# Fitting a nanobody to a DUF6566 protein

A tryptophan, the largest of the side chains, sits among alanines on a helix of our target, a DUF6566 domain-containing protein from Pseudomonadota. Our binder is a 120-residue nanobody. Every complex here is a model, so structures and binding outcomes are predictions rather than measurements.

Target sequence: MASSLQVGKYLISPIIRTLGPDRWSAAVSIRSGRGSMTHDRVMRLQPVFGNRDDAARHATEHGLAWIDAAGAAPMPSLATP

Starting nanobody: QVQLQESGGGLVQPGGSLRLSCTASESILNYNIIGWYRQISGKERELVARIDIRLGITDYSDSVKGRFTITRDNTKNTVYLQMNSLKRGDTAVYYCNAVSYLNGRRNSIWGQGTQVTVSS

Structure prediction before any mutation:
């Protein structure tokens, strides 16, 4: 279960599904707005991942790239040394 | 090392059209998102249009919807911005930007810009 990430007005939510042993698919939901004025964009990633954590990380990074291109200020890195 | 080269800017009359090109020195499939931004003199750089390179999903600012179209040609490592029905308010330096996130690292590169001037 990968955690959602709030970036400004956007909520990035990984959507991770098993396809079988060591096979995981990923998508990312990017929501903005509140209540009846919400917009949700779901983008499905092409690769099949070997573990859930990789799938979730790639989904989150894809959502961050999308938001970054919209001019939202980047959040601090999700990875640590 | 990686470079983006914009081209296609120039002087055009209101109502005219221009096509901008952004060519990368490597495969554009290395990036998640490529977008066009503009800087109107005295203002902050603003998003014009963006495209998800692998998925083809596009997004536009409200000021250009219906007039501008972003496309990509992965075989030429190029992203295009077709600008129709140009207005004086579209006068700006137009920049191309490519963004990727990999293993928590953000990579962002900018082109040098190309001037678009809409004037009668």
């Amino acid at each position: 279960m990968a955690s959602s990430l709030q970036v400004g007005k956007y909520l990035i939510s990984p959507i991770i599904r098993t396809l079988g042993p060591d096979r995981w698919s990923a998508a990312v939901s990017i929501r903005s707005g509140r209540g009846s004025m919400t917009h949700d964009r779901v983008m499905r990633l092409q690769p099949v991942f070997g573990n859930r954590d990789d799938a979730a990380r790639h989904a989150t990074e894809h959502g961050l790239a999308w938001i970054d291109a919209a001019g939202a200020a980047p959040m601090p890195s999700l990875a640590t040394p | 090392q990686v470079q983006l080269q914009e081209s296609g800017g120039g002087l055009v009359q209101p109502g005219g059209s221009l096509r901008l090109s952004c060519t990368a020195s490597e495969s554009i499939l290395n990036y998640n998102i490529i977008g066009w931004y503009r800087q109107i003199s005295g203002k902050e750089r603003e998003l014009v249009a963006r495209i998800d390179i692998r998925l083809g999903i596009t997004d536009y600012s409200d000021s250009v919807k219906g007039r501008f179209t972003i496309t990509r040609d992965n075989t030429k490592n190029t992203v295009y911005l077709q600008m129709n029905s140009l207005k004086r308010g579209d006068t700006a330096v137009y920049y191309c930007n490519a963004v990727s996130y990999l293993n928590g690292r953000r990579n962002s590169i900018w082109g040098q810009g190309t001037q678009v001037t809409v004037s009668s």

Numbering is sequential along each chain, with no antibody scheme. That tryptophan is W66, and the site takes in its helix, from R57 to A70, plus a strand bearing M43. The nanobody meets it with its CDR loops and some framework. Each round makes swaps in the parent sequence, the best design so far.

## Round 1: R54T/L55F

Problem: What happens when CDR2 takes both R54T and L55F?

Solution: The variant is a poorer predicted binder. The nanobody's R54 has no steady partner, whereas its L55 rests against the target's M43. No reliable pose emerges with the smaller threonine and bulkier phenylalanine, and this round cannot separate their effects.

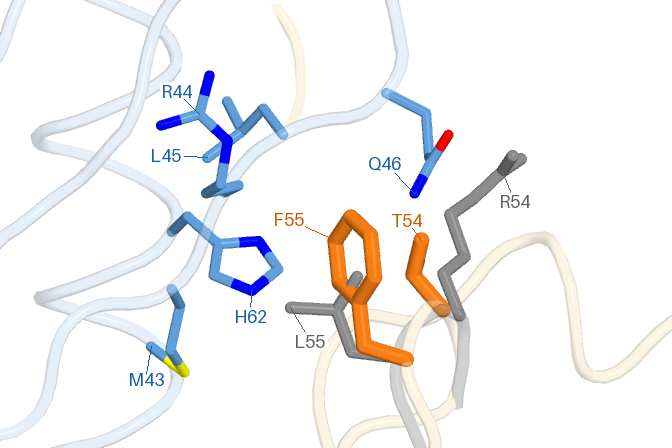
R54T/L55F overlaid on the parent's pose near M43, Q46 and H62, with old side chains gray, new ones orange and target residues blue. These views use one predicted model apiece and draw its polar contacts as dashes; the text counts only contacts that most of the models share.

## Round 2: D52S/V99F

Problem: How does D52S in CDR2 fare alongside V99F in CDR3?

Solution: Together they make a poorer predicted binder. In the parent, D52 hydrogen-bonds to the target's H62, and V99 lies against its A65 and D68. Serine may not reach the histidine, or phenylalanine may crowd the helix; the new pose is too uncertain to tell.

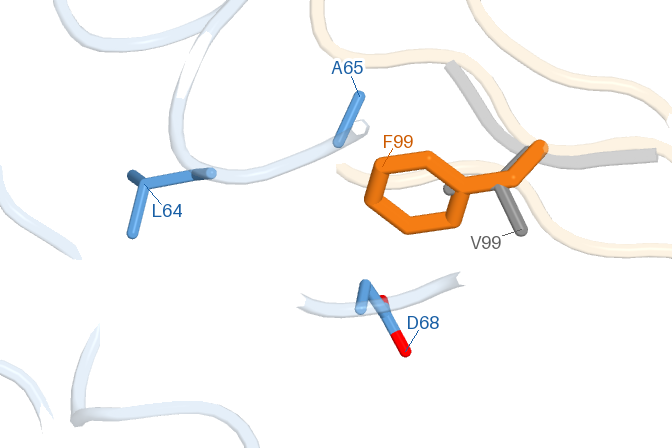
V99F overlaid on the parent's pose beside target L64, A65 and D68.

## Round 3: I33S/D52L

Problem: Suppose CDR1 takes I33S and CDR2 takes D52L. What follows?

Solution: We get a poorer predicted binder, with no dependable pose. The parent's I33 covers the target's A65, W66 and A69, a nonpolar patch that serine is ill suited to fill. Leucine, meanwhile, cannot make D52's hydrogen bond to H62. Either loss could matter.

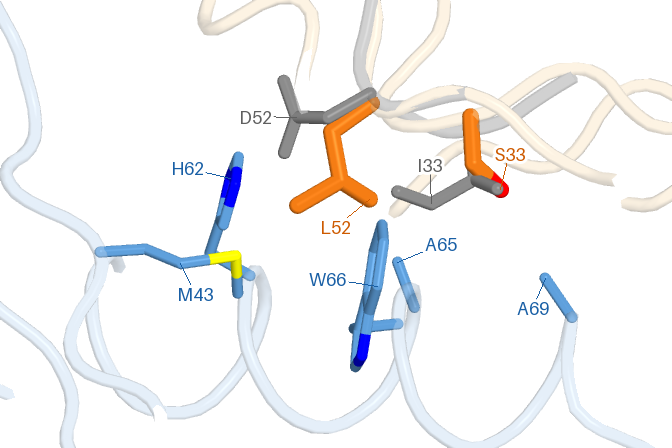
I33S/D52L overlaid on the parent's pose near target H62, A65, W66 and A69.

## Round 4: L55F

Problem: What does L55F do alone?

Solution: It yields a poorer predicted binder, so it needs no help from R54T to do harm. Leucine touches the target's M43, while the phenylalanine variant cannot be placed with confidence. Both are hydrophobic, which suggests that shape or size is the difficulty.

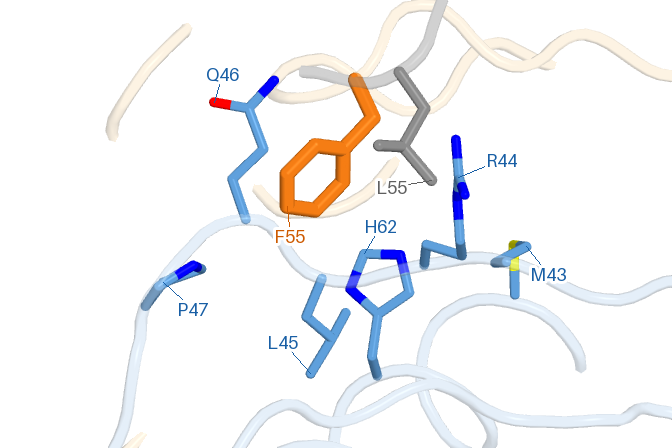
L55F beside target M43, R44, Q46 and H62.

## Round 5: N32D

Problem: How does N32D, adding a negative charge to CDR1, compare?

Solution: The variant is about as good a predicted binder, and the parent stays. Asparagine hydrogen-bonds to the target's H62 and touches A65; aspartate touches both without the bond. Elsewhere, the nanobody's D52 gains contact with M43, and its Y37 stops packing against A69. That hydrogen bond from position 32 appears dispensable.

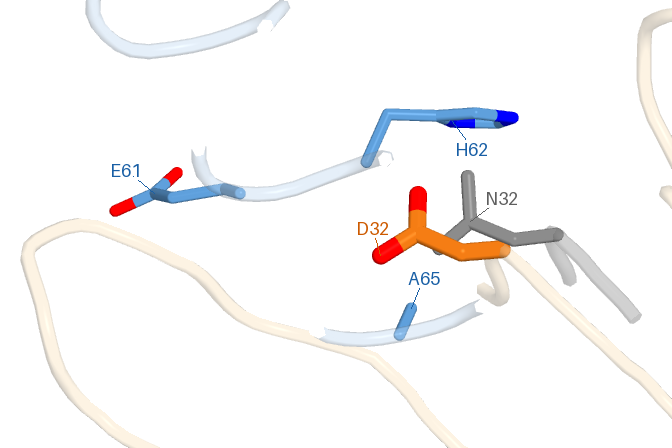
N32D beside target E61, H62 and A65.

## Round 6: R50K

Problem: Does it matter if R50K trades one basic CDR2 residue for another?

Solution: Yes, lysine makes a better predicted binder, and R50K enters the parent sequence. Like arginine, it hydrogen-bonds to the backbone of the target's W66 and lies against W66 and A69. It gives up A70, while the nanobody's D52 picks up M43. The contacts do not clearly explain the gain, though a slimmer tip may suit this nonpolar patch.

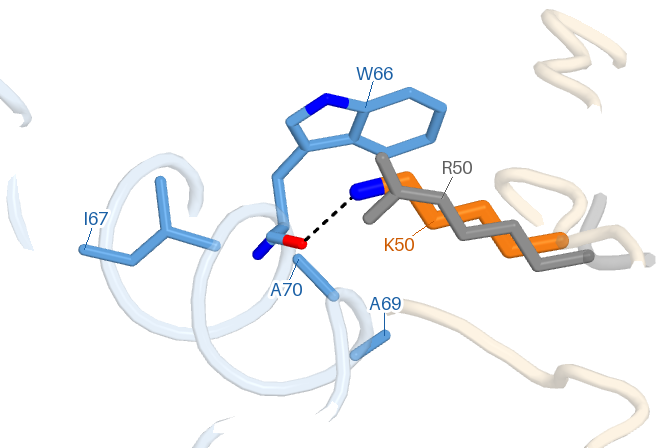
R50K beside target W66, A69 and A70.

## Round 7: N103V

Problem: What comes of N103V in CDR3?

Solution: A much poorer predicted binder results, with no trustworthy pose. N103 hydrogen-bonds to the target's R57 and, through its backbone, to E61. Valine has no polar side chain to offer arginine, and its branching may also disturb the loop's shape.

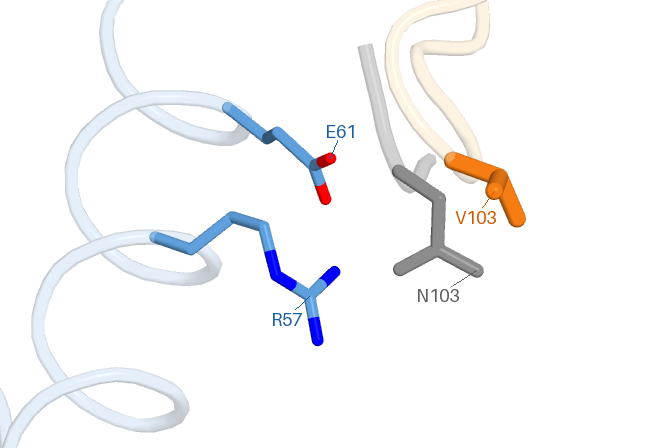
N103V beside target R57 and E61.

## Round 8: K50V/V99Y

Problem: How does K50V in CDR2 combine with V99Y in CDR3?

Solution: This pair is a much poorer predicted binder. Valine is shorter than K50 and cannot make its hydrogen bond to the target's W66 backbone. Tyrosine puts a large ring where V99 meets A65 and D68. Without a settled pose, neither swap can be singled out.

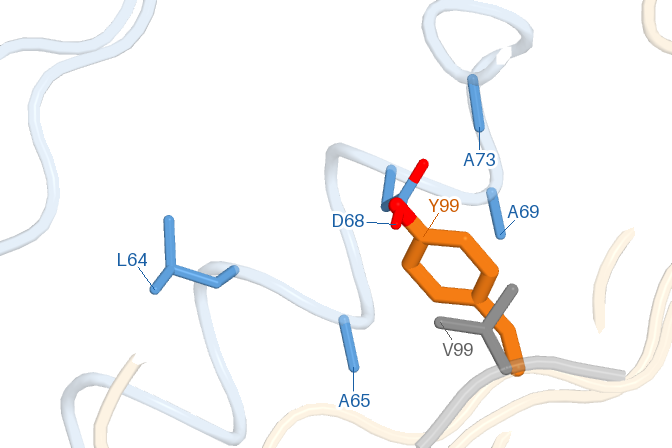
V99Y overlaid on the parent's pose near target A65, D68 and A69.

## Round 9: T58E/V99D

Problem: What if T58E and V99D add acids to CDR2 and CDR3?

Solution: The outcome is a much poorer predicted binder whose placement is uncertain. The parent's T58 only grazes the target's R41 and W66, but its V99 sits against A65 and D68. An aspartate there could repel D68, although T58E may contribute too.

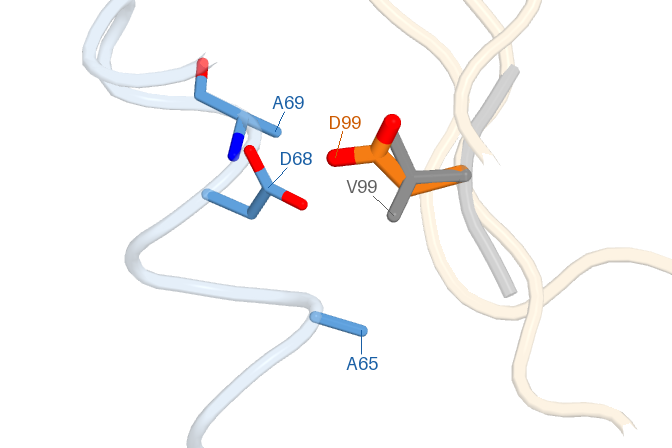
V99D overlaid on the parent's pose beside target A65, D68 and A69.

## Round 10: Y101R

Problem: What is the effect of Y101R in CDR3?

Solution: Arginine gives a poorer predicted binder. Tyrosine lies across the target's E61, L64, A65 and D68, and hydrogen-bonds to D68. Arginine forms a salt bridge with D68 but no longer packs against it, while keeping the other contacts. The ring's broad surface seems worth more than a charge pair, perhaps because the nanobody's R106 already pairs with D68.

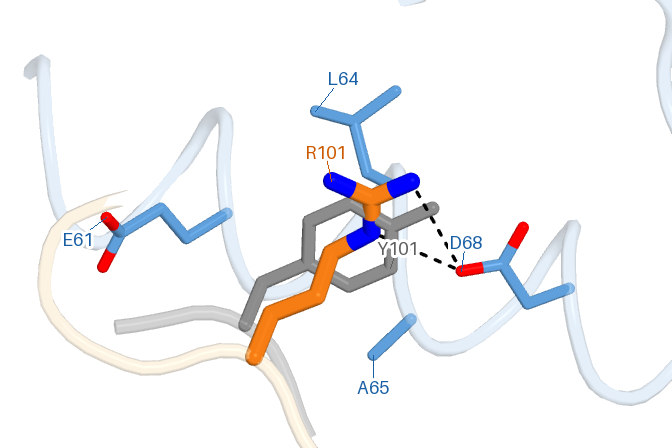
Y101R beside target E61, L64, A65 and D68.

## Round 11: K50M

Problem: Where does K50M, removing a charge from CDR2, leave us?

Solution: With a better predicted binder, which becomes the parent. Methionine loses lysine's hydrogen bond to the target's W66 backbone but covers A70 as well as W66 and A69. The nanobody's D52 lets go of M43, and its V99 of A65. Burying a charge is costly, so an uncharged chain plausibly suits tryptophan and alanine better, even without the bond.

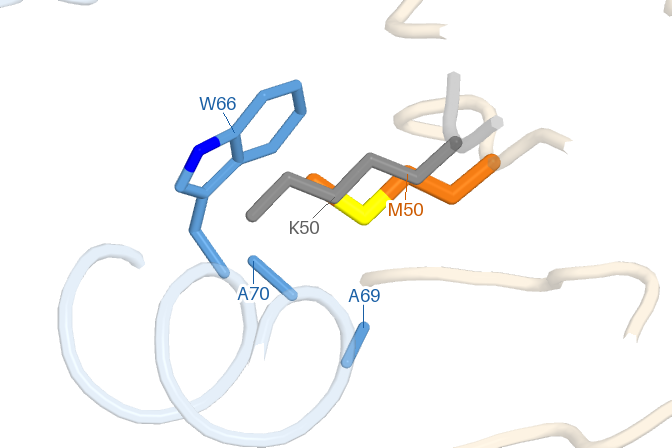
K50M beside target W66, A69 and A70.

## Round 12: L55F

Problem: How does L55F behave with M50 in place?

Solution: It makes a much poorer predicted binder. Leucine touches the target's M43 and Q46; phenylalanine leaves M43 and meets L45, Q46, P47 and H62. Over in CDR3, R106 adds packing against D68, but N103 loses its hydrogen bond to R57 and G104 its backbone bond to E61. Making room for the ring may strain the far side of the interface.

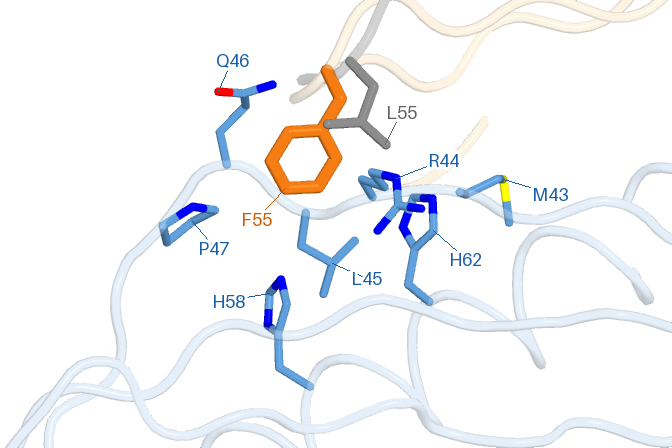
L55F amid target M43, L45, Q46, P47 and H62.

## Round 13: D52L

Problem: What does D52L do as a single CDR2 swap?

Solution: The variant is a much poorer predicted binder and finds no convincing pose. D52 both touches and hydrogen-bonds to the target's H62. Leucine has a similar shape but cannot accept a hydrogen bond, so the polar pairing probably matters.

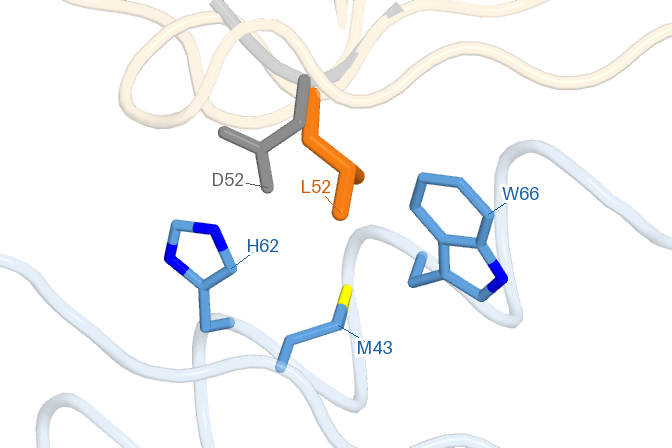
D52L overlaid on the parent's pose near target M43, H62 and W66.

## Round 14: M50L/R106N

Problem: What results from M50L in CDR2 plus R106N in CDR3?

Solution: We obtain a much poorer predicted binder, lacking a reliable pose. Leucine keeps the hydrophobic character with which M50 meets the target's W66, A69 and A70. Asparagine cannot form R106's salt bridge to D68. That looks the likelier cause, but neither swap is tested alone.

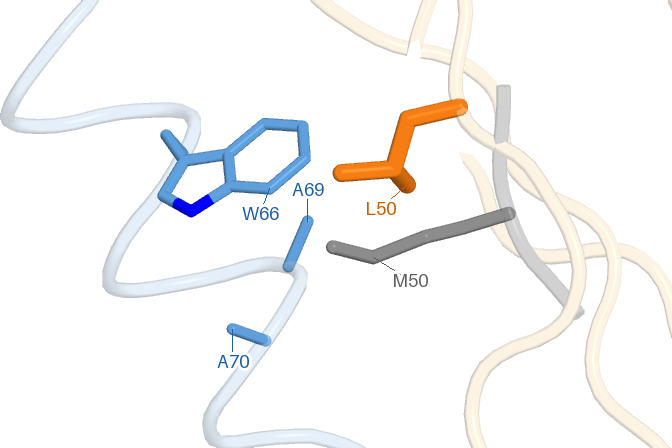
M50L beside target W66, A69 and A70.

## Round 15: M50I

Problem: How does M50I, a branched residue for an unbranched one, compare?

Solution: Isoleucine gives an equally good predicted binder, or close to it, and the parent keeps M50. Both residues cover the target's W66, A69 and A70. This patch appears to want nonpolar coverage without needing methionine's sulfur.

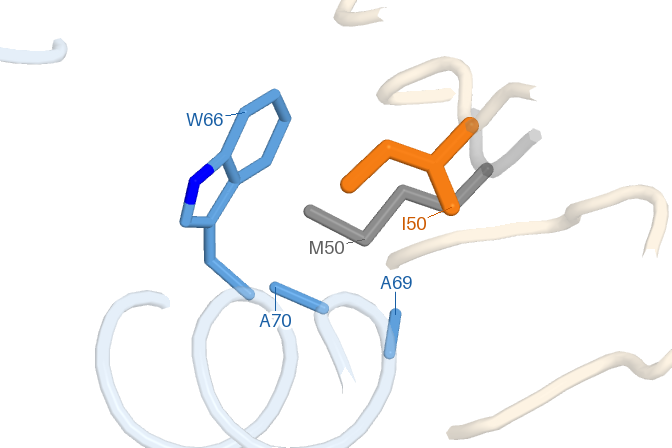
M50I beside target W66, A69 and A70.

## Round 16: D52Q

Problem: What happens with D52Q, a longer polar residue in CDR2?

Solution: Glutamine makes a much poorer predicted binder. It merely brushes the target's M43, H62 and W66, losing aspartate's hydrogen bond to H62, and the pose shifts. The nanobody's I57 and D59 leave W66, and G104 loses its bond to E61, despite new packing by Y37, L55 and R106. Polarity alone seems insufficient; aspartate's length or charge probably counts.

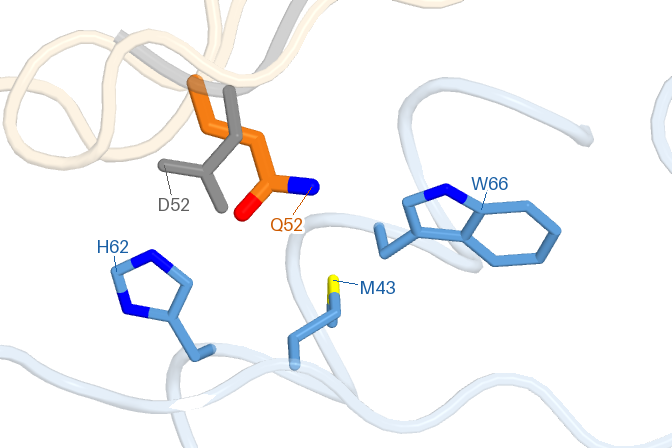
D52Q beside target M43, H62 and W66.

## Round 17: D59S/N103G

Problem: What if CDR2 and CDR3 are trimmed by D59S/N103G?

Solution: The trimmed design is a much poorer predicted binder. S59 still touches the target's W66, as D59 does, but G103 keeps no steady contact, forfeiting the hydrogen bonds to R57 and E61. The pose moves, bringing the nanobody's W110 against the target's M75. The contacts point toward N103G, in line with N103V, without clearing D59S.

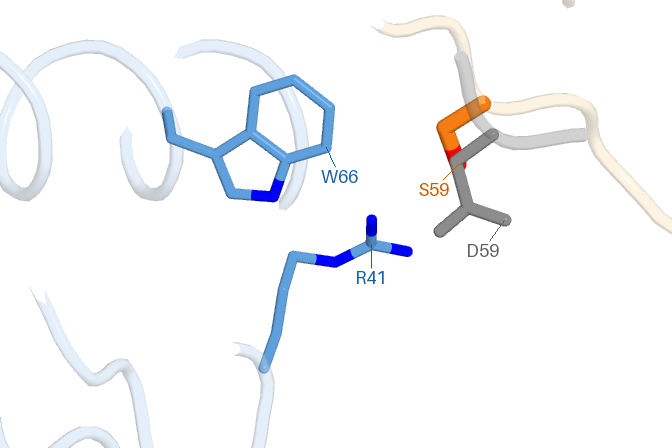
D59S beside target R41 and W66.

## Round 18: N32H/G104L

Problem: What if CDR1 and CDR3 are enlarged by N32H/G104L?

Solution: The enlarged design is a better predicted binder, and both swaps are kept. In this parent N32 touches only the target's A65, whereas histidine also reaches E61 and H62. L104 retains glycine's backbone hydrogen bond to E61 and adds packing against R57, T60 and E61. Elsewhere, the nanobody's V99 regains A65 and its R106 packs against D68. Wider coverage of the helix may explain the gain, but the credit cannot be divided.

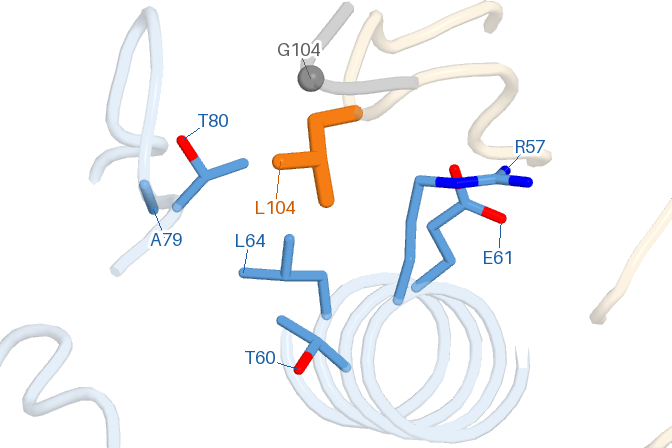
G104L beside target R57, T60, E61 and L64.

## What this target wants

The best design carries N32H/R50M/G104L. It is a much better predicted binder than the starting nanobody, though confidence in its modelled interface is only moderate.

Best sequence: QVQLQESGGGLVQPGGSLRLSCTASESILNYHIIGWYRQISGKERELVAMIDIRLGITDYSDSVKGRFTITRDNTKNTVYLQMNSLKRGDTAVYYCNAVSYLNLRRNSIWGQGTQVTVSS

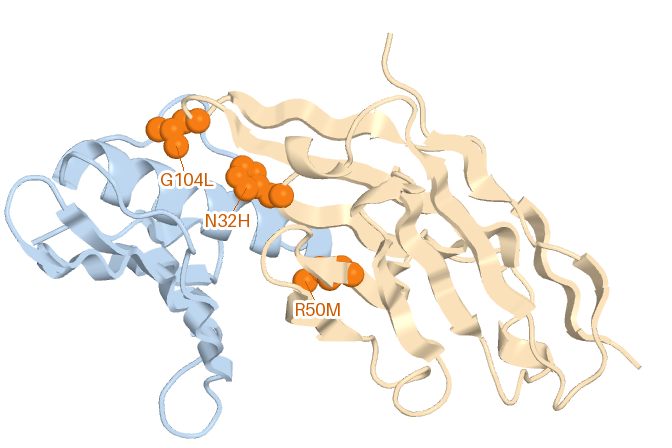
The whole final complex, target pale blue and nanobody pale orange, with side chains that differ from the start as orange spheres.

The predictions favor nonpolar cover for the target's A65, W66, A69 and A70. Nanobody position 50 does best with methionine or isoleucine, alongside I33. Along the same helix, Y101 is preferred to arginine, and H32 with L104 is favored as a pair.

Around that cover, the models favor particular polar partners: D52 for the target's H62 and N103 for its R57, with backbone hydrogen bonds from positions 103 and 104 to E61. R106 opposite D68, a compact V99 and I33 itself also look worth keeping, though they are changed only in double swaps.

The predictions argue against phenylalanine in place of L55, leucine or glutamine at 52, and valine at 103, and more tentatively against rings or an acid at 99. They favor close nonpolar packing on the helix that leaves the polar partners beside it in place.